# Mutating a minibinder against a DUF6883 domain-containing protein

The target is a DUF6883 domain-containing protein from Cytophagales.

Target sequence: MRLPPPYLITESKLTGYLLKFRDQDDKSNYLGQAGYTLDNWELLLADLLRLVETNDAVLDKPSVYGQSYQVIGELTGPTGRKLSVKTIWMLDIDEEKTKFITLYPNK

Starting binder: MSLKELYHEFRELFKQIKKSGKVSKKVRIAFDESDAKYLQYIAEYEKMSPEERRERAEEAEKSLKSSIKFFKKVLNQ

A model of the two together, with the target as the first chain:
Amino acid sequence: MRLPPPYLITESKLTGYLLKFRDQDDKSNYLGQAGYTLDNWELLLADLLRLVETNDAVLDKPSVYGQSYQVIGELTGPTGRKLSVKTIWMLDIDEEKTKFITLYPNK
Amino acid sequence: MSLKELYHEFRELFKQIKKSGKVSKKVRIAFDESDAKYLQYIAEYEKMSPEERRERAEEAEKSLKSSIKFFKKVLNQ
């Protein structure tokens, strides 16, 4: 099952969370291994949108305001290095859009 | 008030703003940002350390309270 558009990934999710260094559960060093940085954050945006559009979703957890799903896929970063990721999305009932929540290394 | 109760109020106020036709660019940004922060906290909770749970809950709470205050001002205009 493919998650329906429209897809929402906020700029701050990319520049203020995923690509910003954190003391715990930092994503930025991991994503940096493939060449994703604050300077080229639009590439990560485009690649995450492609990932959700081209990979099947697996049911995750229900919510009062929607349903969350896992989408596993590959990111091929600017360096050519491939990262296998598990992304979490929510299909929001009220807003009628698929919203990016977070990602983890899939290995 | 619990974080879950704050989130409910946040979502209800935004629905009221939508019904009144008052969703400005600033209102949309505030909603999307606070919503994303809360949902990330919920989704990542079981993988967080106790310290990160505290930090992320406080951050989400602060963000929701700020947006609620702003939404109430919008509804009073």

All structures and binding effects described here are computed predictions, not measurements.

## F31V and E44L

The binder's F31 rests against target E95, while its E44 hydrogen-bonds to target Y17 and T102. Do F31V and E44L weaken the interaction?

Yes, predicted binding falls sharply, so the starting binder remains the parent sequence, the best design so far. V31 makes no lasting contact, and L44 touches T102 but loses both hydrogen bonds. Leucine cannot stand in for a polar partner, though either mutation could explain the drop.

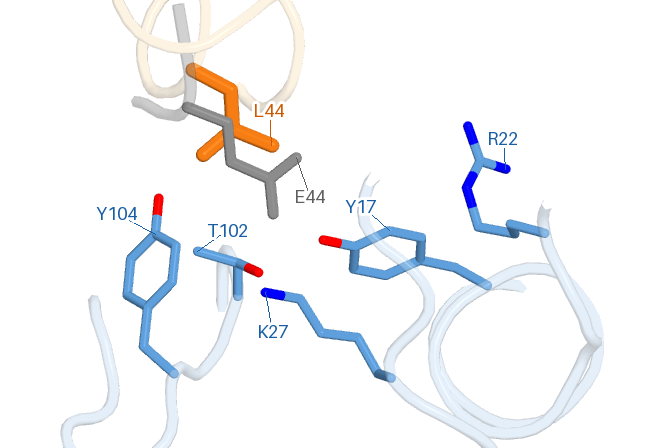
E44L near target Y17, T102 and Y104, with the old side chain in gray, the new one in orange and target residues in blue. Throughout, dashed lines are the polar contacts of just the one model drawn; the text follows the consensus of the predictions, so the two can differ.

## K15M, D35E and A43V

Binder K15 and D35 form salt bridges with target D94 and K99, respectively, while A43 grazes target I88, I101 and Y104. Imagine a variant with K15M, D35E and A43V: how would its affinity compare?

Predicted affinity is lower than the parent's. V43 nestles against I88 and I101, and E35 keeps its bridge, but neutral M15 cannot pair with D94. That loss may outweigh the added hydrophobic contact.

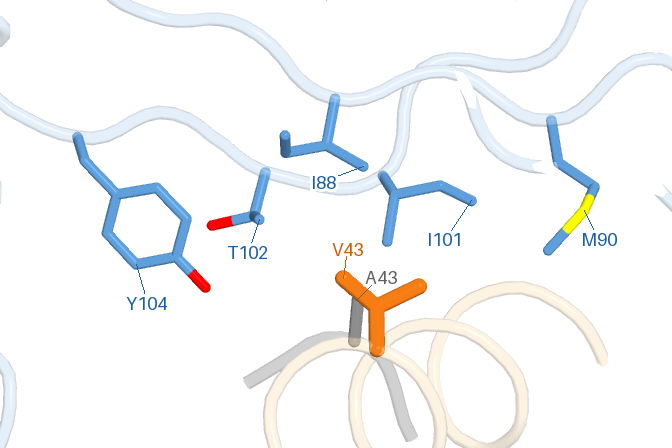
A43V beside target I88, I101 and Y104.

## F14Y and F31N

Binder F31 leans on target E95, which F14 only brushes. With F14Y and F31N, would the binder hold on more firmly?

No, it is predicted to hold less firmly. Y14 adds little, N31 loses the contact, and binder R28 no longer bridges to E95. Both smaller replacements at position 31 have given up E95, suggesting that a ring's reach is useful.

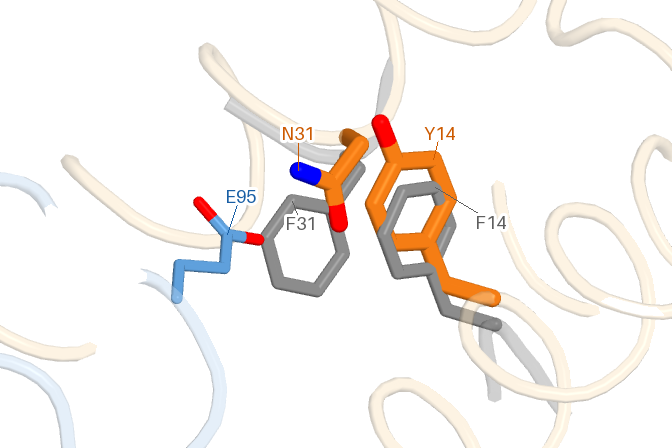
F14Y and F31N around target E95.

## K15R and E52G

Binder K15 pairs with target D94. In helix 3, E52 bridges to target R22 and touches Q24, but sits near the target's negative D25. Were the binder to carry K15R and E52G, how would it fare?

Better, by prediction, and this variant becomes the parent sequence. R15 keeps the bridge and also reaches target Y65. G52 makes little contact, while binder M48 and E51 settle against D25 and Q24. Arginine's reach and relief from charge repulsion may both contribute.

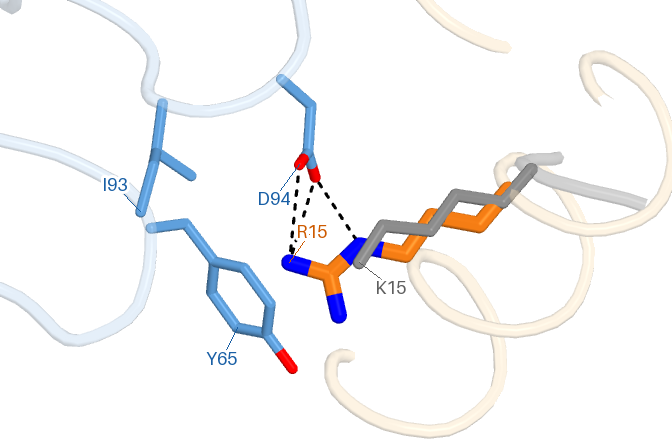
K15R beside target Y65 and D94.

## F14D and F31H

Binder F14 and F31 now both lie against target E95. What do F14D and F31H do to binding strength?

Computed binding strength decreases greatly. H31 hydrogen-bonds to E95, but D14 places a negative charge beside it, and binder H8 and R15 lose contacts with target Y65. Repulsion from this acidic patch is a plausible cause.

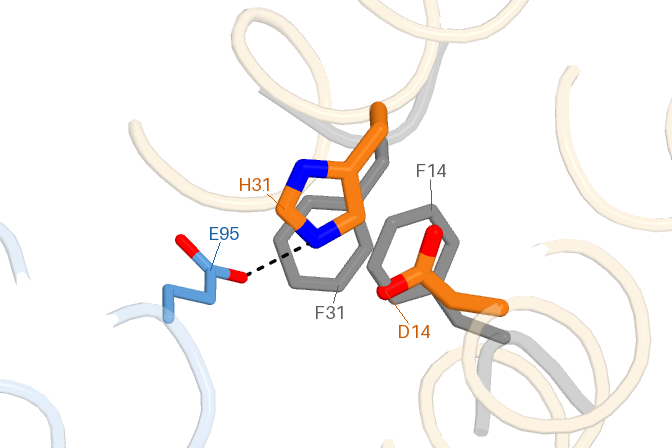
F14D and F31H around target E95.

## Y7E and R11A

In helix 1, Y7 and R11 press against target Y65, and R11 bridges to target D92 and D94. Are Y7E and R11A favorable or unfavorable?

The prediction is unfavorable. E7 scarcely reaches Y65, and A11 has no stable partner. New contacts along helix 2 apparently cannot replace the aromatic packing and two salt bridges.

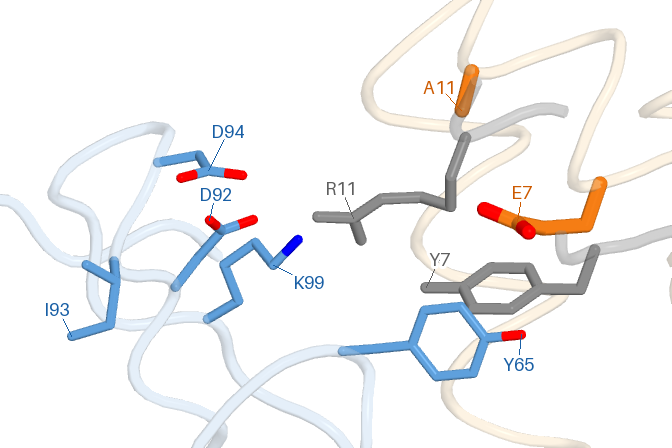
Y7E and R11A near target Y65, D92 and D94.

## R28M and E51S

Binder R28 pairs with target E95, close to the target's positive K97, while binder E51 touches target Q24. Do R28M and E51S weaken the interaction?

Yes, the modelled interaction weakens. S51 gains a hydrogen bond to Q24, but E95 loses its bridges to binder positions 28 and 18. Attraction to E95 may matter more than repulsion from K97.

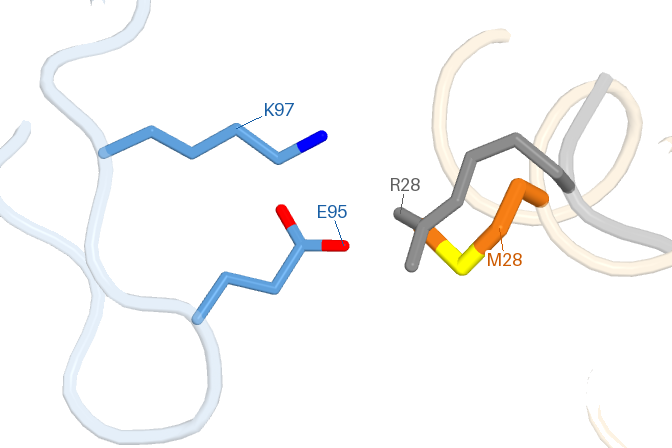
R28M beside target E95 and K97.

## R28N and E51N

The parent retains R28 paired with target E95 and E51 against target Q24. Picture it with R28N and E51N: how would affinity compare?

It is predicted to be lower. N51 preserves the Q24 contact, but N28 finds no partner, and binder K18 again loses its E95 bridge. Both neutral replacements point toward a long, positive side chain at position 28, although neither is tested alone.

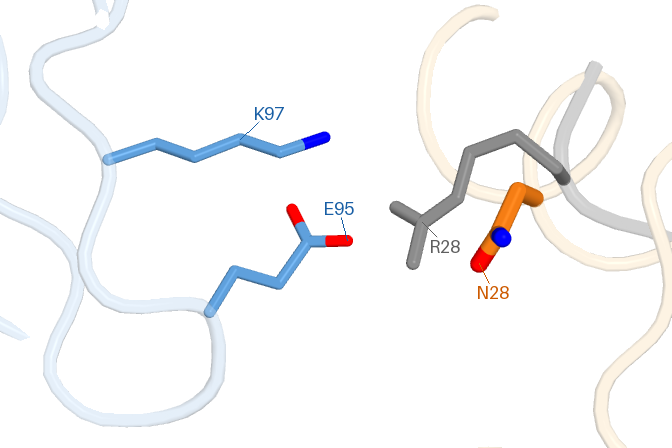
R28N beside target E95 and K97.

## I29V, E33D and K73E

Binder E33 hydrogen-bonds to target S12, whereas I29 and K73 make no sustained contact. Would I29V, E33D and K73E give a firmer hold?

No, the predicted hold is about the same, and the parent stays. D33 keeps the hydrogen bond and the other two remain disengaged, so either acid seems to suit S12.

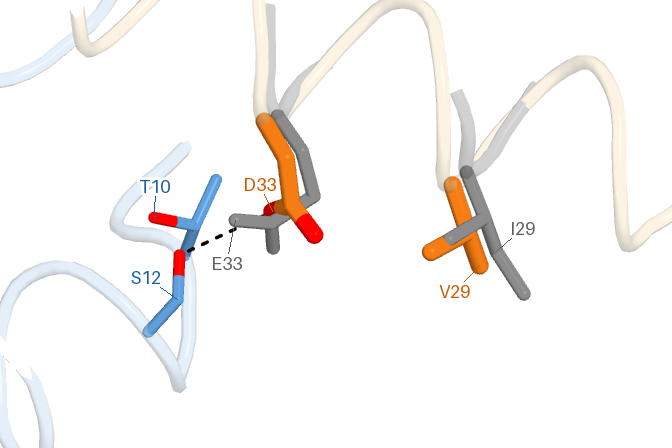
E33D and I29V with target T10 and S12.

## M48L and R56Q

Binder M48, in a loop, rests on target D25, and R56 in helix 3 sits near the target's similarly charged R22. How would a variant with M48L and R56Q fare?

It is predicted to do better and becomes the parent sequence. L48 maintains the D25 contact, while Q56 only skims target Y17 and R22. Leucine may fit the loop better, or removing the charge may help; this variant cannot separate the two.

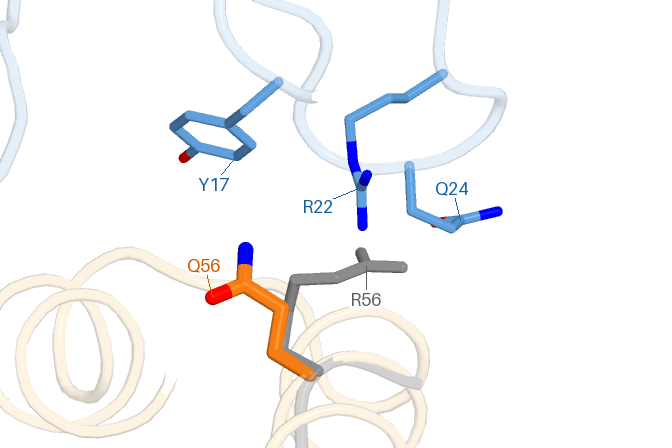
R56Q near target Y17, R22 and Q24.

## H8Y, R11M and F14R

Binder H8 hydrogen-bonds to target Y65, R11 bridges to target D92 and D94, and F14 touches target E95. How do H8Y, R11M and F14R affect binding strength?

Predicted strength decreases. Y8 loses the hydrogen bond, M11 loses both bridges, and R14 lands near the target's positive K99. Moving the arginine along the helix does not appear to preserve its role.

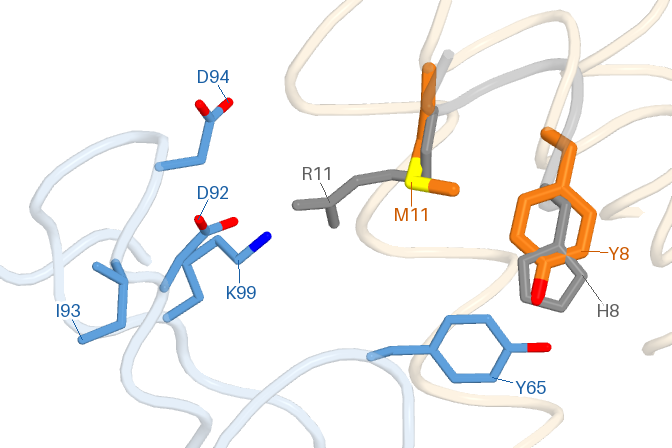
H8Y and R11M near target Y65, D92 and D94.

## K47R and G52E

Binder K47 lies against target Y104 near K86, while G52 hardly meets target Q24 and D25. Is combining K47R and G52E favorable or unfavorable?

It is computed to be unfavorable. R47 keeps the Y104 contact but approaches target K27. E52 bonds to the D25 backbone, while binder S49 loses hydrogen bonds to Q24 and D25, suggesting that glutamate disturbs the loop's fit.

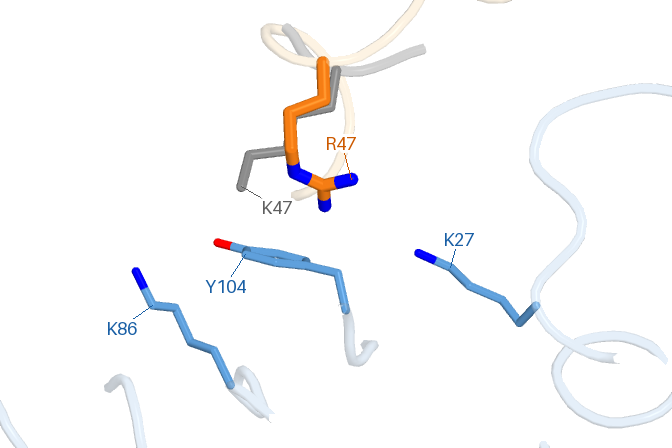
K47R among target K27, K86 and Y104.

## K47R and Q56R

Binder K47 contacts target Y104, and Q56 lightly touches target Y17 and R22. Do K47R and Q56R weaken the interaction?

No, it is essentially unaffected in the prediction, and the parent is kept. R47 still meets Y104. R56 bonds to the backbone of target Q24 and D25, perhaps offsetting repulsion from R22. This casts suspicion on G52E in the previous variant and hints that M48L mattered in the earlier gain.

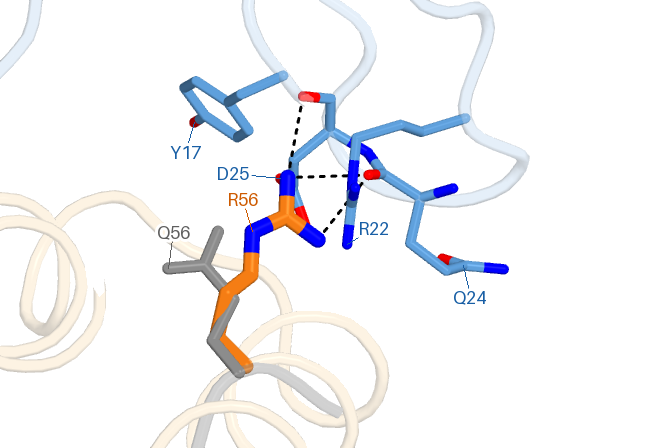
Q56R near target R22, Q24 and D25.

## E33D, A36G and E46P

Along helix 2, E33 bonds to target S12, A36 grazes target K13, and E46 has no regular partner. With E33D, A36G and E46P, would the binder hold more firmly?

Yes, the predicted hold is firmer, and all three mutations join the parent sequence. D33 retains S12, the G36 backbone hydrogen-bonds to K13, and P46 brushes target K61. Glycine may allow a closer approach and proline may reshape the helix end, but neither effect is isolated.

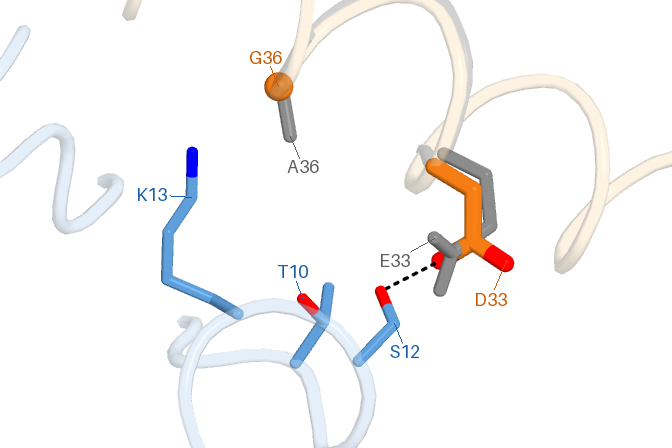
E33D and A36G beside target T10, S12 and K13.

## D35S and S49D

Binder D35 pairs with target K99, and S49 hydrogen-bonds to target Q24 and D25. Were the binder to carry D35S and S49D, how would it fare?

Far worse than the parent, according to the prediction. S35 trades the salt bridge for a hydrogen bond, and D49 loses serine's bonds. Aspartate lacks serine's hydroxyl donor and is probably unwelcome near D25.

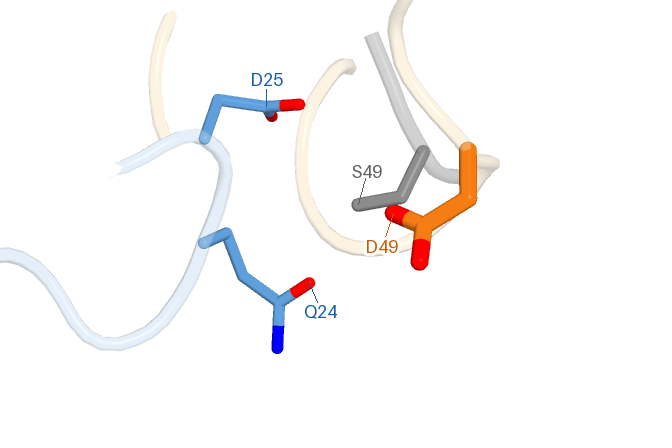
S49D beside target Q24 and D25.

## S24T and K37F

Binder S24 sits in a loop without a steady target partner, and K37 just reaches target K13. What is the impact of S24T and K37F?

Modelled binding strength decreases. T24 stays disengaged and F37 only grazes target S12 and K13, so local contacts do not explain the result. Farther away, target Y65 exchanges contacts with binder H8 and R11 for ones with Y38 and L39.

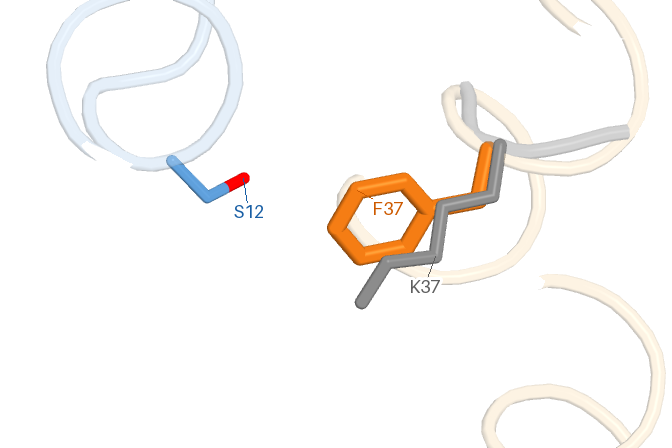
K37F near target S12.

## L48M and G52E

Binder L48 sits against target D25, and G52 leaves room beside target Q24 and D25. Is restoring the starting residues with L48M and G52E favorable or unfavorable?

The prediction is strongly unfavorable. M48 loses its contact, E52 engages Q24 but brings its charge near D25, and binder S49 loses its hydrogen bonds. Both variants that restore E52 disrupt S49, supporting the idea that this spot needs space and no negative charge.

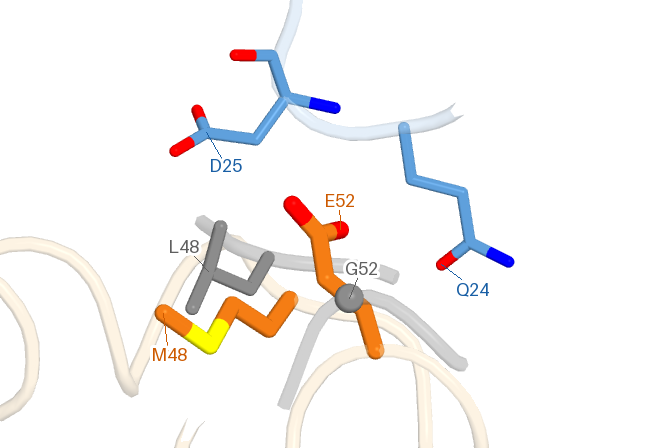
L48M and G52E beside target Q24 and D25.

## R11Y, R15L and L48S

Binder R11 and R15 both touch target Y65 and bridge to D94, with R11 also reaching target D92. Binder L48 rests on target D25. Do R11Y, R15L and L48S weaken the interaction?

Yes, predicted binding is weaker. S48 hydrogen-bonds to D25, but Y11 only skims D94 and L15 loses contact. Removing both arginines from the acidic patch is the likeliest cost.

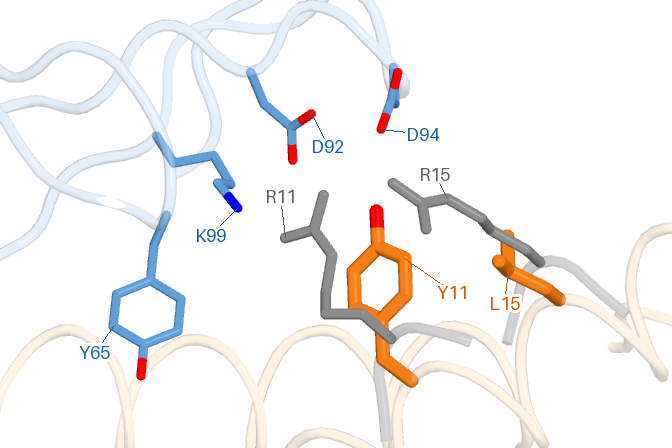
R11Y and R15L near target Y65, D92 and D94.

## The resulting design

The best design overall carries K15R, E33D, A36G, E46P, M48L, E52G and R56Q. It is predicted to bind far better than the starting binder, and its interface is modelled with confidence.

Final sequence: MSLKELYHEFRELFRQIKKSGKVSKKVRIAFDDSDGKYLQYIAEYPKLSPEGRREQAEEAEKSLKSSIKFFKKVLNQ

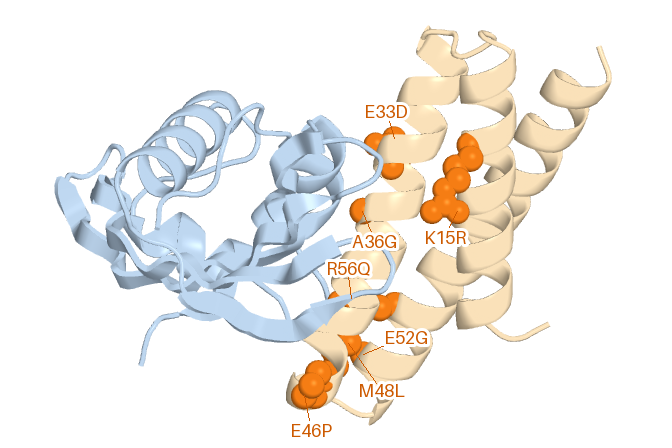
The final complex, with the target in pale blue, the binder in pale orange and side chains that differ from the start as orange spheres.

## What this target wants from a binder

Because mutations come in groups, preferences at single positions are inferences. Facing the target's acidic D92, D94 and E95, the predictions favor long, positive side chains at binder positions 11, 15, 18 and 28. They also favor rings nearby: binder Y7 and H8 against target Y65, and F31 against target E95.

Along helix 2, they favor acids at position 33 for target S12, at 35 for target K99, and at 44 for target Y17, K27, T102 and Y104. Glycine at 36 offers its backbone to target K13, while the unchanged L39 supplies hydrophobic contact with target M90 and I101.

Beside target Q24 and D25, the favored combination is leucine at 48, serine at 49 and glycine at 52. The predictions argue against acids at binder positions 14, 49 and 52, small side chains at 31, and neutral replacements for the arginines facing the acidic patch.